# Sequential Mutations in a Nanobody against a Dyadobacter HMA Domain-Containing Protein

The target is an HMA domain-containing protein from Dyadobacter; the sequence shown may be one domain of it.

Target sequence: MVEIFKTNVEKPNQARILINLIQLTFNGYAATFDLEDCDKVLRIKSADCEICAKSVIRVIRQSGFQAEILEDENQTTTLYSTKLSSLFQ

Starting nanobody, numbered sequentially along the chain: QVQLVESGGGLVQAGGSLRLSCAASGSTFSFDMMGWYRQAPGKQREVVATSYSGGRTRYADSVKGRFTISRDNDKNTVDLQMNNLKPEDTADYYCRASQMSLSGIDYDYWGQGTQVTVSS

Backbone model:
Amino acid sequence: MVEIFKTNVEKPNQARILINLIQLTFNGYAATFDLEDCDKVLRIKSADCEICAKSVIRVIRQSGFQAEILEDENQTTTLYSTKLSSLFQ
Amino acid sequence: QVQLVESGGGLVQAGGSLRLSCAASGSTFSFDMMGWYRQAPGKQREVVATSYSGGRTRYADSVKGRFTISRDNDKNTVDLQMNNLKPEDTADYYCRASQMSLSGIDYDYWGQGTQVTVSS
């Protein structure tokens, strides 16, 4: 299972520290950053079927950064031909 | 050895369409992320579109509504349908595939690129 997050992590050394922290905090998680992406994407992979996104976000925020789940734009764009974007917060 | 091979580039008039395709050969696993990046002469490489395992997709603001990324995990391919092309879309387009290993080895592959030229 893979989950993705938008972050404000800019520097490779900060990303490395956070990767290590996440992997030590959560048994069986692998993490990497795509810092070339404008959203500074964090990718989390687990062998299990479930990733606790709220706990990952908490760890990132406790380290002084921001994180949120990265929403699906393809499916959202399709639904928004039906104006579902006005129903999301 | 994993290789990414892009195809579908070429010369097209503004307002036209192209479909890029990227195939990953030599892989024994599906990728967590496959995506398209581009680099225009004299500019930094930028993300165009990404597709994640689980079906989630993301687009650069400059291409939203015009480009559509699609992925076939069985074939390890990723396509980019580019519609309503503009001269500013002219660039070398690169395929990327990335995989995290739970054993601690990450894989990050780039293709050789395919040129897209949009004439005004």

The structures, and the judgments of better or worse binding drawn from them, are computed predictions; no affinity was measured.

## 1. Arg58Lys + Leu102Phe

The starting design was the first current lead. Its Arg58, in CDR2, formed salt bridges with target Asp39 and Glu73, lay against Leu70 and Glu73, and used its side chain to hydrogen-bond the backbone of Glu71. Leu102, in CDR3, covered target Lys45, Ser46 and Ala47.

In the Arg58Lys + Leu102Phe variant, the bond with the target was predicted to be stronger than in the current lead, and both mutations were carried forward. Lys58 made salt bridges with Asp37 and Asp39 and touched Val41, Leu70 and Glu73. Phe102 kept its predecessor's contacts and added Gly28, Tyr29 and Ala30. The larger aromatic side chain may have helped by covering more surface, but the two effects were not separated.

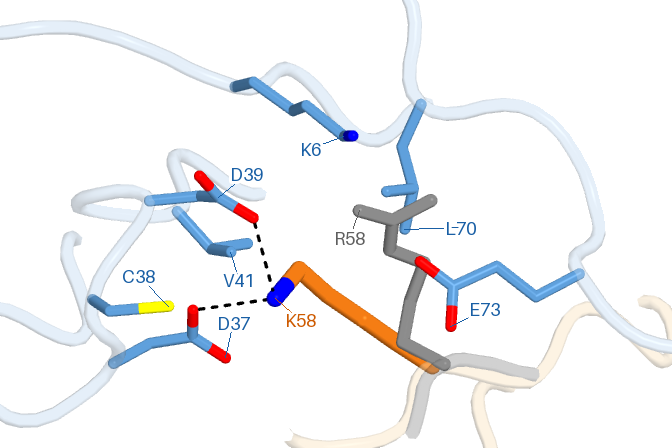
Binder mutation Arg58Lys, with the old side chain in gray, the new one in orange and target residues, including Asp37, Asp39, Leu70 and Glu73, in blue. Here and below, any dashes link polar atoms that lie close in one sampled model; only those that persist from model to model count as bonds in the text.

## 2. Met100Leu + Phe102Tyr

Both residues are in CDR3. Met100 lay across target Ala30, Ala31, Thr32, Arg43, Ile44 and Lys45, and its backbone hydrogen-bonded Lys45. Phe102 covered Gly28 to Ala30 and Lys45 to Ala47.

The Met100Leu + Phe102Tyr variant was predicted to bind the target about as well as the current lead, which was retained. Leu100 kept the backbone hydrogen bond and most of the nonpolar contact, losing Arg43 and Ile44. Tyr102 kept only Lys45, Ser46 and Ala47. Both replacements preserved much of the original character, which may explain the small net effect.

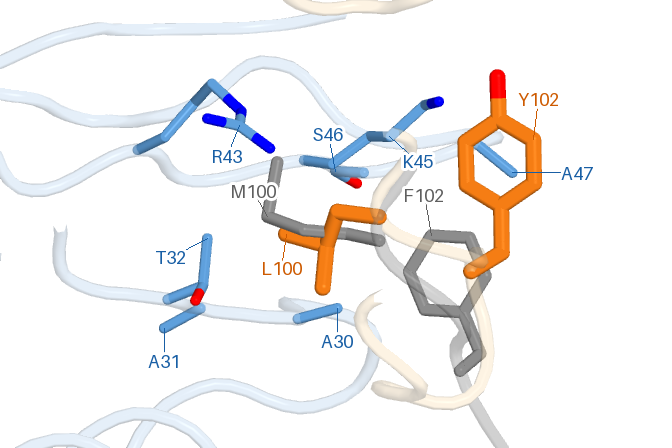
Binder mutations Met100Leu and Phe102Tyr, shown with target residues Ala30, Thr32, Arg43, Lys45 and Ala47.

## 3. Tyr52Ala

Tyr52, in CDR2, rested against target Ile4 and Arg43. The mutation to alanine replaced its aromatic ring with a single methyl group.

The modeled complex suggested that Tyr52Ala, versus the current lead, greatly loosened binding to the target; the lead did not change. Ala52 made only slight contact with Val2 and Ile4. Elsewhere, the hydrogen bond from binder Ser98 to Arg43 disappeared, as did the contact between Arg56 and Asp72. The likeliest reason is the loss of the large aromatic surface.

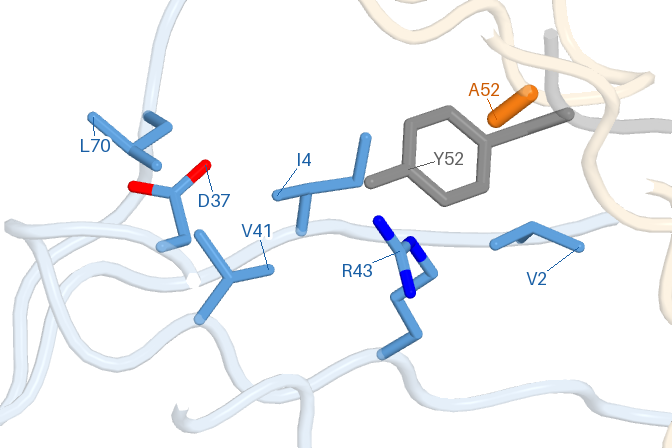
Binder mutation Tyr52Ala, shown with target residues Val2, Ile4, Arg43 and Leu70.

## 4. Arg56Lys + Asp106Asn

Arg56, in CDR2, formed a salt bridge with target Glu3, touched Ile4, Leu70, Glu71 and Asp72, and hydrogen-bonded the backbone of Leu70 through its side chain. Asp106, in CDR3, hydrogen-bonded Thr32.

Arg56Lys + Asp106Asn is worth noting, because it was predicted to improve binding to the target; it became the current lead. Lys56 kept the Glu3 salt bridge, the Leu70 backbone hydrogen bond and the contacts with Ile4 and Asp72. Asn106 only grazed Ala31 and Thr32, while binder Asp32 newly touched Val2. These contacts do not clearly explain the gain, and neither mutation was tested alone.

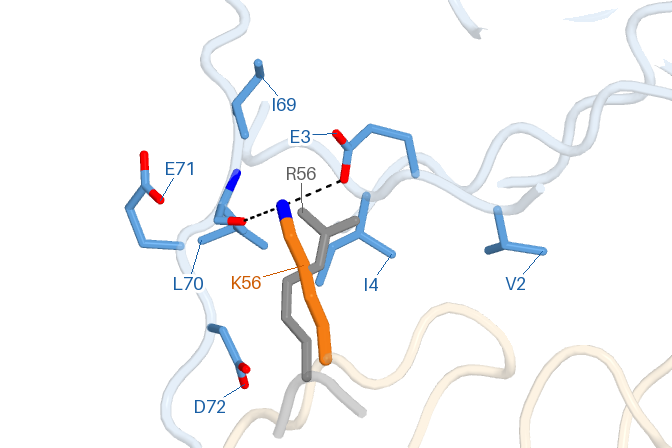
Binder mutation Arg56Lys, shown with target residues Glu3, Ile4, Leu70, Glu71 and Asp72.

## 5. Tyr52Ser + Ser98Lys

Tyr52 again rested against target Ile4 and Arg43. Ser98, in CDR3, hydrogen-bonded Arg43.

Versus the current lead, the Tyr52Ser + Ser98Lys variant was predicted to be by far the weaker binder, and it was not carried forward. Ser52 made only a slight contact with Arg43. Lys98 gained a salt bridge with Asp34, but binder residues Asp32 and Met33 lost contacts with Lys45 and Arg43, respectively. Removing the ring at position 52 probably contributed, consistent with Tyr52Ala; the share due to Lys98 is unknown.

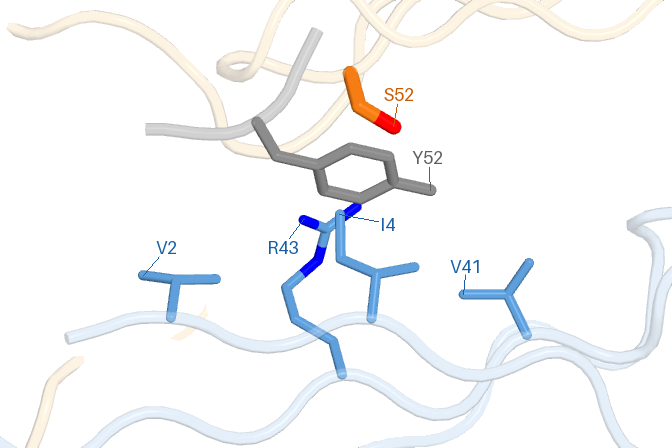
Binder mutation Tyr52Ser, shown with target residues Val2, Ile4, Val41 and Arg43.

## 6. Tyr52Gln + Met100Gln

Tyr52 contacted target Ile4 and Arg43. Met100 covered the stretch from Ala30 to Thr32 together with Arg43, Ile44 and Lys45, and its backbone hydrogen-bonded Lys45.

In the Tyr52Gln + Met100Gln variant, the bond with the target was predicted to be much weaker than in the current lead, which remained in place. The model did not place either glutamine reliably, so no replacement contacts can be described. Exchanging an aromatic and a nonpolar side chain for two polar ones is a plausible cause, though the mutations cannot be ranked.

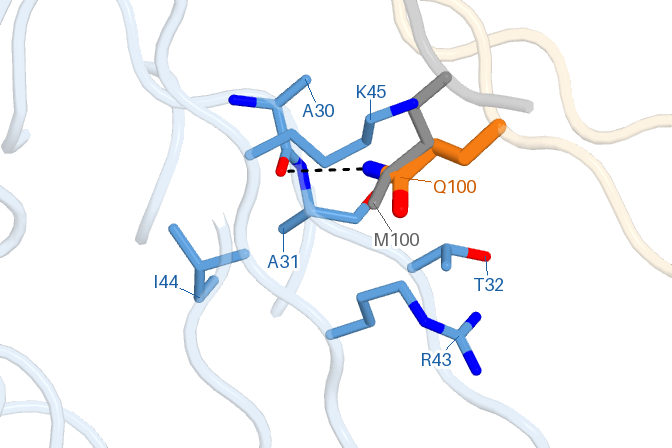
Binder mutation Met100Gln, shown with target residues Ala30, Ala31, Thr32, Arg43, Ile44 and Lys45.

## 7. Phe102Tyr

This variant isolated a mutation seen earlier only beside Met100Leu. Phe102 lay against target Gly28, Tyr29, Ala30, Lys45, Ser46 and Ala47.

The Phe102Tyr variant was predicted to bind the target less tightly than the current lead, so Phe102 stayed. Tyr102 retained Lys45, Ser46 and Ala47 but lost the other three. Binder Asp32 and Lys56 also lost contacts with Val2 and Ile4, respectively. The reduced contact may have contributed, but only tentatively: the same narrowing accompanied no clear loss when Leu100 was also present.

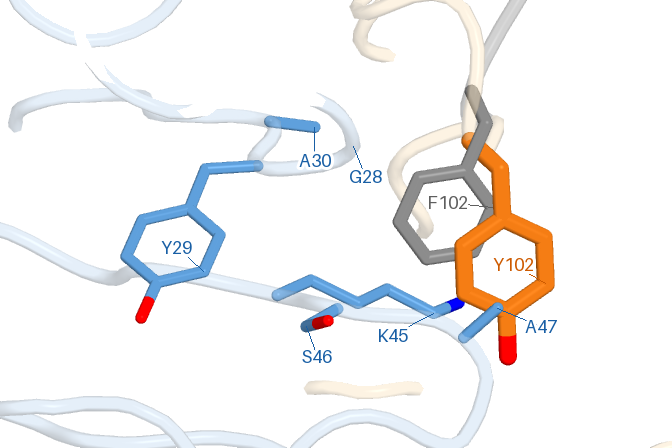
Binder mutation Phe102Tyr, shown with target residues Gly28, Tyr29, Ala30, Lys45, Ser46 and Ala47.

## 8. Gly54Asn

Gly54, in CDR2, made no consistent contact with the target. Asparagine introduced a polar side chain there.

The modeled complex suggested that Gly54Asn, versus the current lead, tightened binding to the target, and the variant became the new lead. The Asn54 side chain hydrogen-bonded the backbone of target Val2 and also lay against that residue. Binder Tyr52 gained contact with Leu70, although Asp32 and Lys56 lost contacts with Val2 and Ile4. The new hydrogen bond is the most likely reason for the gain.

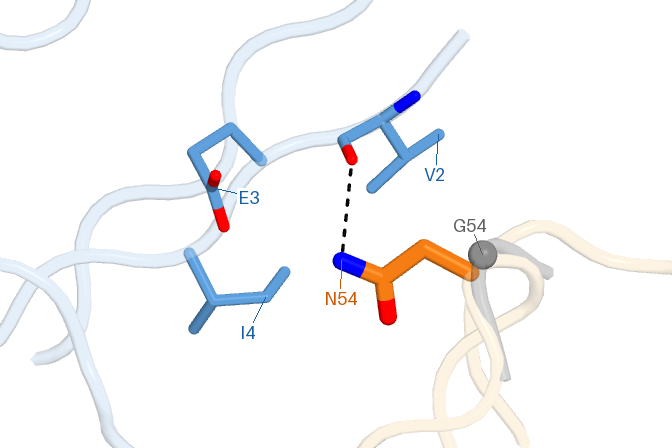
Binder mutation Gly54Asn, shown with target residues Val2, Glu3 and Ile4.

## 9. Met33Lys + Phe102Tyr

Met33, in CDR1, made only slight contact with target Arg43. Phe102 now covered Lys45, Ser46 and Ala47.

Met33Lys + Phe102Tyr deserves attention, because it was predicted to impair binding to the target; the current lead was kept. Lys33 formed salt bridges with Asp34 and Glu36, but also sat near the like-charged Arg43. Tyr102 touched the same three residues as Phe102. Binder Arg45 lost its salt bridge with Glu36. Repulsion between Lys33 and Arg43 may have offset the new attractions, but this pair does not isolate either mutation.

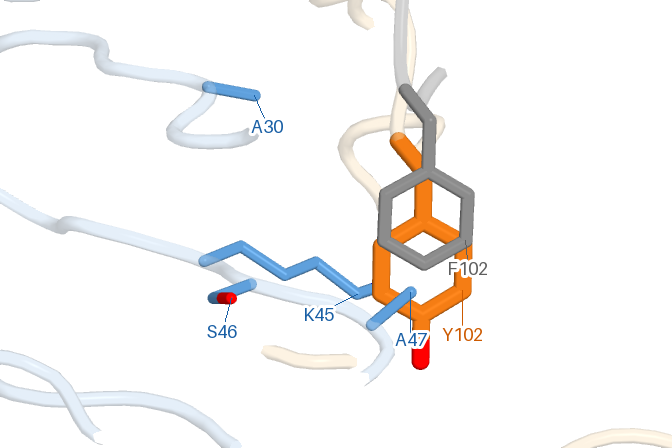
Binder mutation Phe102Tyr, shown with target residues Ala30, Lys45, Ser46 and Ala47.

## 10. Met100Leu

Met100 still covered target Ala30, Ala31, Thr32, Arg43, Ile44 and Lys45, with its backbone hydrogen-bonded to Lys45. Here leucine was introduced alone.

Versus the current lead, the Met100Leu variant was predicted to be an about equally good binder, and the lead was unchanged. Leu100 lost contact with Arg43 and Ile44 but kept the other contacts and the backbone hydrogen bond. Both side chains are nonpolar and of similar size, which probably accounts for the similar result.

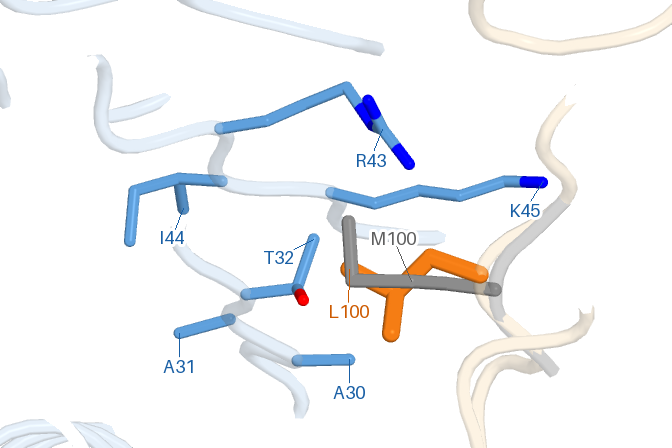
Binder mutation Met100Leu, shown with target residues Ala30, Ala31, Thr32, Arg43, Ile44 and Lys45.

## 11. Met100Leu + Phe102Tyr

This pair was tested again, now with Asn54, Lys56 and Asn106 in the lead. Met100 had the contacts just described, and Phe102 covered target Lys45, Ser46 and Ala47.

In the Met100Leu + Phe102Tyr variant, the bond with the target was predicted to be about as strong as in the current lead, which was retained. Leu100 again gave up Arg43 and Ile44, while Tyr102 matched the contacts of Phe102. The largely preserved contacts fit the unchanged prediction.

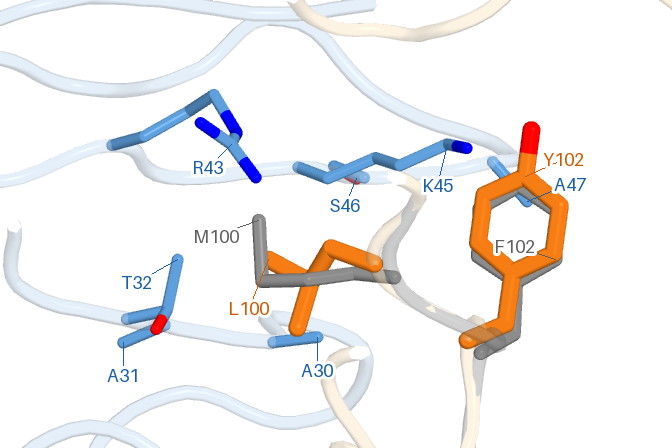
Binder mutations Met100Leu and Phe102Tyr, shown with target residues Ala31, Thr32, Arg43, Lys45 and Ser46.

## 12. Met33Lys

Met33 made a slight contact with target Arg43. This variant tested the lysine without a change at position 102.

The Met33Lys variant was predicted to bind the target less tightly than the current lead and was set aside. Lys33 formed salt bridges with Asp34 and Glu36 while lying against Arg43, which carries the same charge. Binder Arg45 again lost its salt bridge with Glu36. The crowding of positive charge, together with that lost bridge, may have outweighed the new ones.

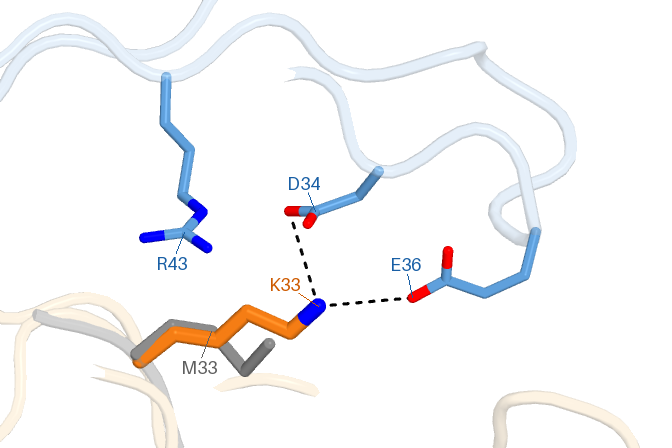
Binder mutation Met33Lys, shown with target residues Asp34, Glu36 and Arg43.

## 13. Lys56Arg + Phe102Tyr

Lys56 formed a salt bridge with target Glu3, hydrogen-bonded the backbone of Leu70 through its side chain, and touched Asp72. Phe102 covered Lys45, Ser46 and Ala47.

The modeled complex suggested that Lys56Arg + Phe102Tyr, versus the current lead, loosened binding to the target; neither mutation was kept. Arg56 preserved the salt bridge and hydrogen bond but lost Asp72, while Tyr102 kept all three contacts. Binder Tyr52 and Asn54 lost contacts with Leu70 and Val2, respectively. These scattered losses may have contributed, but the pair cannot show which mutation mattered more.

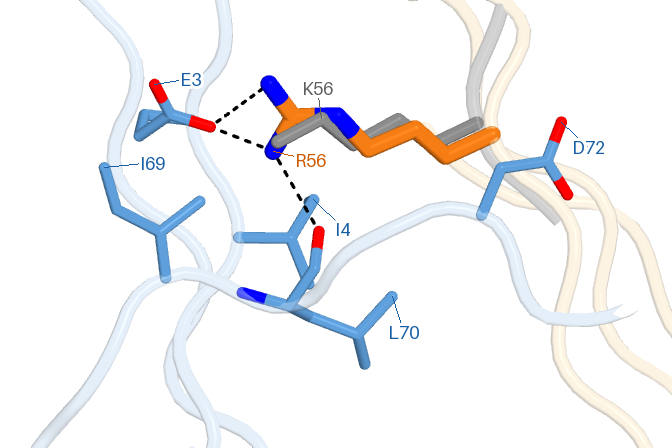
Binder mutation Lys56Arg, shown with target residues Glu3, Ile4, Leu70 and Asp72.

## 14. Asn54Thr + Arg96Gln

Asn54 hydrogen-bonded the backbone of target Val2 through its side chain and lay against the same residue. Arg96, in CDR3, formed a salt bridge with Asp34.

Asn54Thr + Arg96Gln is also informative, because it was predicted to impair binding to the target; the current lead stood. Thr54 still touched Val2 but lost the hydrogen bond, and Gln96 made no consistent contact. Losing both polar interactions is a reasonable explanation, although their separate costs are unknown.

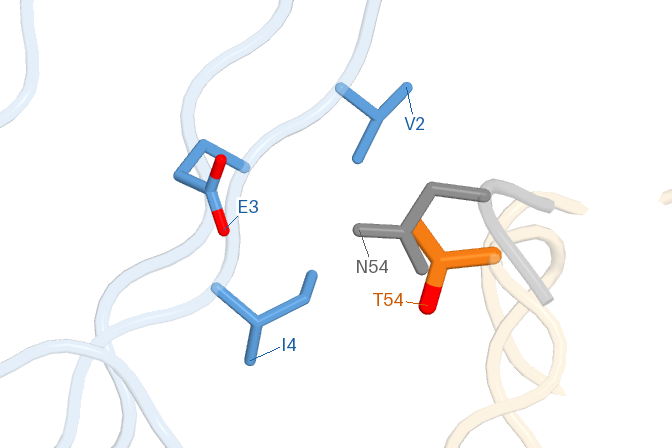
Binder mutation Asn54Thr, shown with target residues Val2, Glu3 and Ile4.

## 15. Thr57His + Lys58Leu

Both residues are in CDR2. Thr57 made backbone hydrogen bonds to target Asp72 and Glu73, while its side chain hydrogen-bonded Asp72 and the backbone of Asn74. Lys58 formed salt bridges with Asp37 and Asp39 and touched Val41, Leu70 and Glu73.

Versus the current lead, the Thr57His + Lys58Leu variant was predicted to be the stronger binder, and it became the new lead. His57 kept the backbone hydrogen bonds, and its side chain hydrogen-bonded and lay against Asn74. Leu58 gave up the salt bridges but contacted Ile4, Leu70 and Glu73. Its nonpolar side chain suits Ile4 and Leu70, a possible reason for the gain; the contribution of His57 was not isolated.

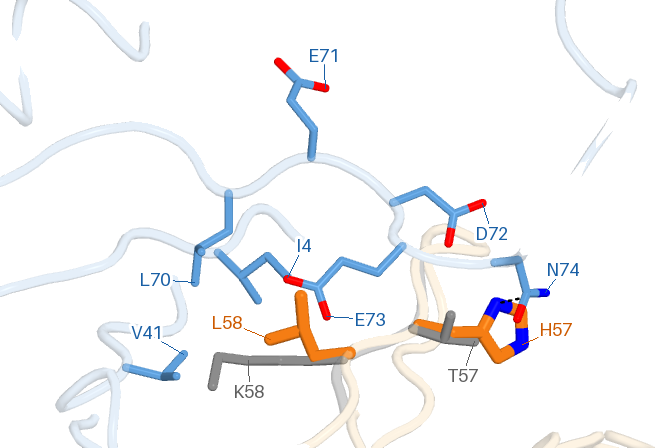
Binder mutations Thr57His and Lys58Leu, shown with target residues Ile4, Leu70, Asp72, Glu73 and Asn74.

## 16. Met33Tyr + Met100Asp

Met33 lay against target Arg43. Met100 covered Ala30, Ala31, Thr32, Arg43 and Lys45, with its backbone hydrogen-bonded to Lys45.

In the Met33Tyr + Met100Asp variant, the bond with the target was predicted to be much weaker than in the current lead, which was retained. Tyr33 only grazed Asp34 and Arg43. Asp100 gained a salt bridge with Arg43 and kept the backbone hydrogen bond, but lost the broad nonpolar contact. That loss is a likely contributor, though the effect of Tyr33 was not separated.

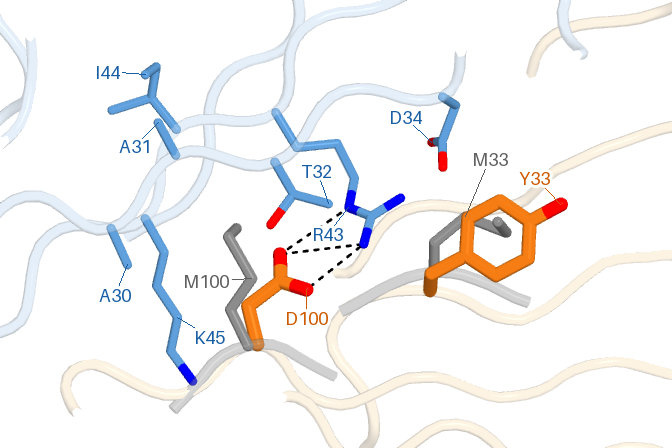
Binder mutations Met33Tyr and Met100Asp, shown with target residues Ala30, Ala31, Thr32, Asp34, Arg43 and Lys45.

## Final design

The Thr57His + Lys58Leu variant remained the best design. It was predicted to bind far more tightly than the starting nanobody, and its interface was modeled with confidence.

Final nanobody sequence: QVQLVESGGGLVQAGGSLRLSCAASGSTFSFDMMGWYRQAPGKQREVVATSYSNGKHLYADSVKGRFTISRDNDKNTVDLQMNNLKPEDTADYYCRASQMSFSGINYDYWGQGTQVTVSS

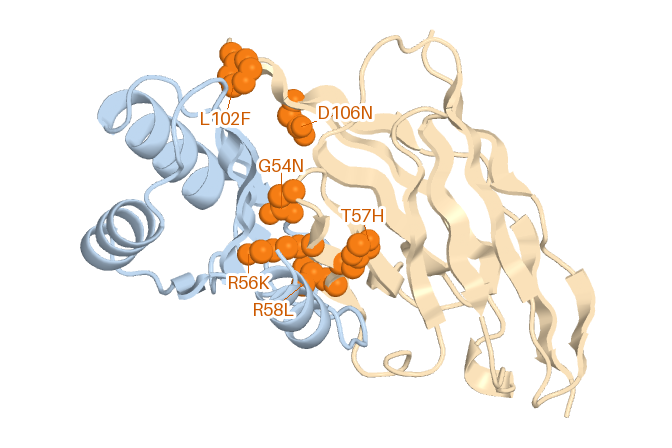
The whole final complex, with the target in pale blue, the binder in pale orange and side chains that differ from the start as orange spheres.

## What this target wants from a binder

The predictions favor a CDR2 that combines nonpolar, polar and charged contacts. Tyr52 should remain aromatic: it rests against target Ile4 and Arg43, and every variant with Ala, Ser or Gln there was predicted to be far worse, although only Ala was tested alone. Asn54 suits the backbone of Val2. A positive charge at position 56 serves Glu3; lysine is favored over arginine only tentatively, since other mutations accompanied both exchanges. His57 and Leu58 are favored as a pair beside Asn74, Ile4 and Leu70.

In CDR3, position 100 needs a nonpolar side chain over Ala30, Ala31 and Thr32. Methionine and leucine were predicted to be about equivalent, while Gln and Asp appeared only in much weaker pairs. At position 102, Phe is the safer choice near Lys45 to Ala47: Tyr alone was predicted to be worse, but was tolerated beside Leu100. Arg96 is worth keeping for its salt bridge with Asp34, though its loss was tested only alongside Asn54Thr.

In CDR1, the predictions advise against lysine at position 33, close to target Arg43. More generally, a new salt bridge did not reliably compensate for lost nonpolar contact or for like charges brought together.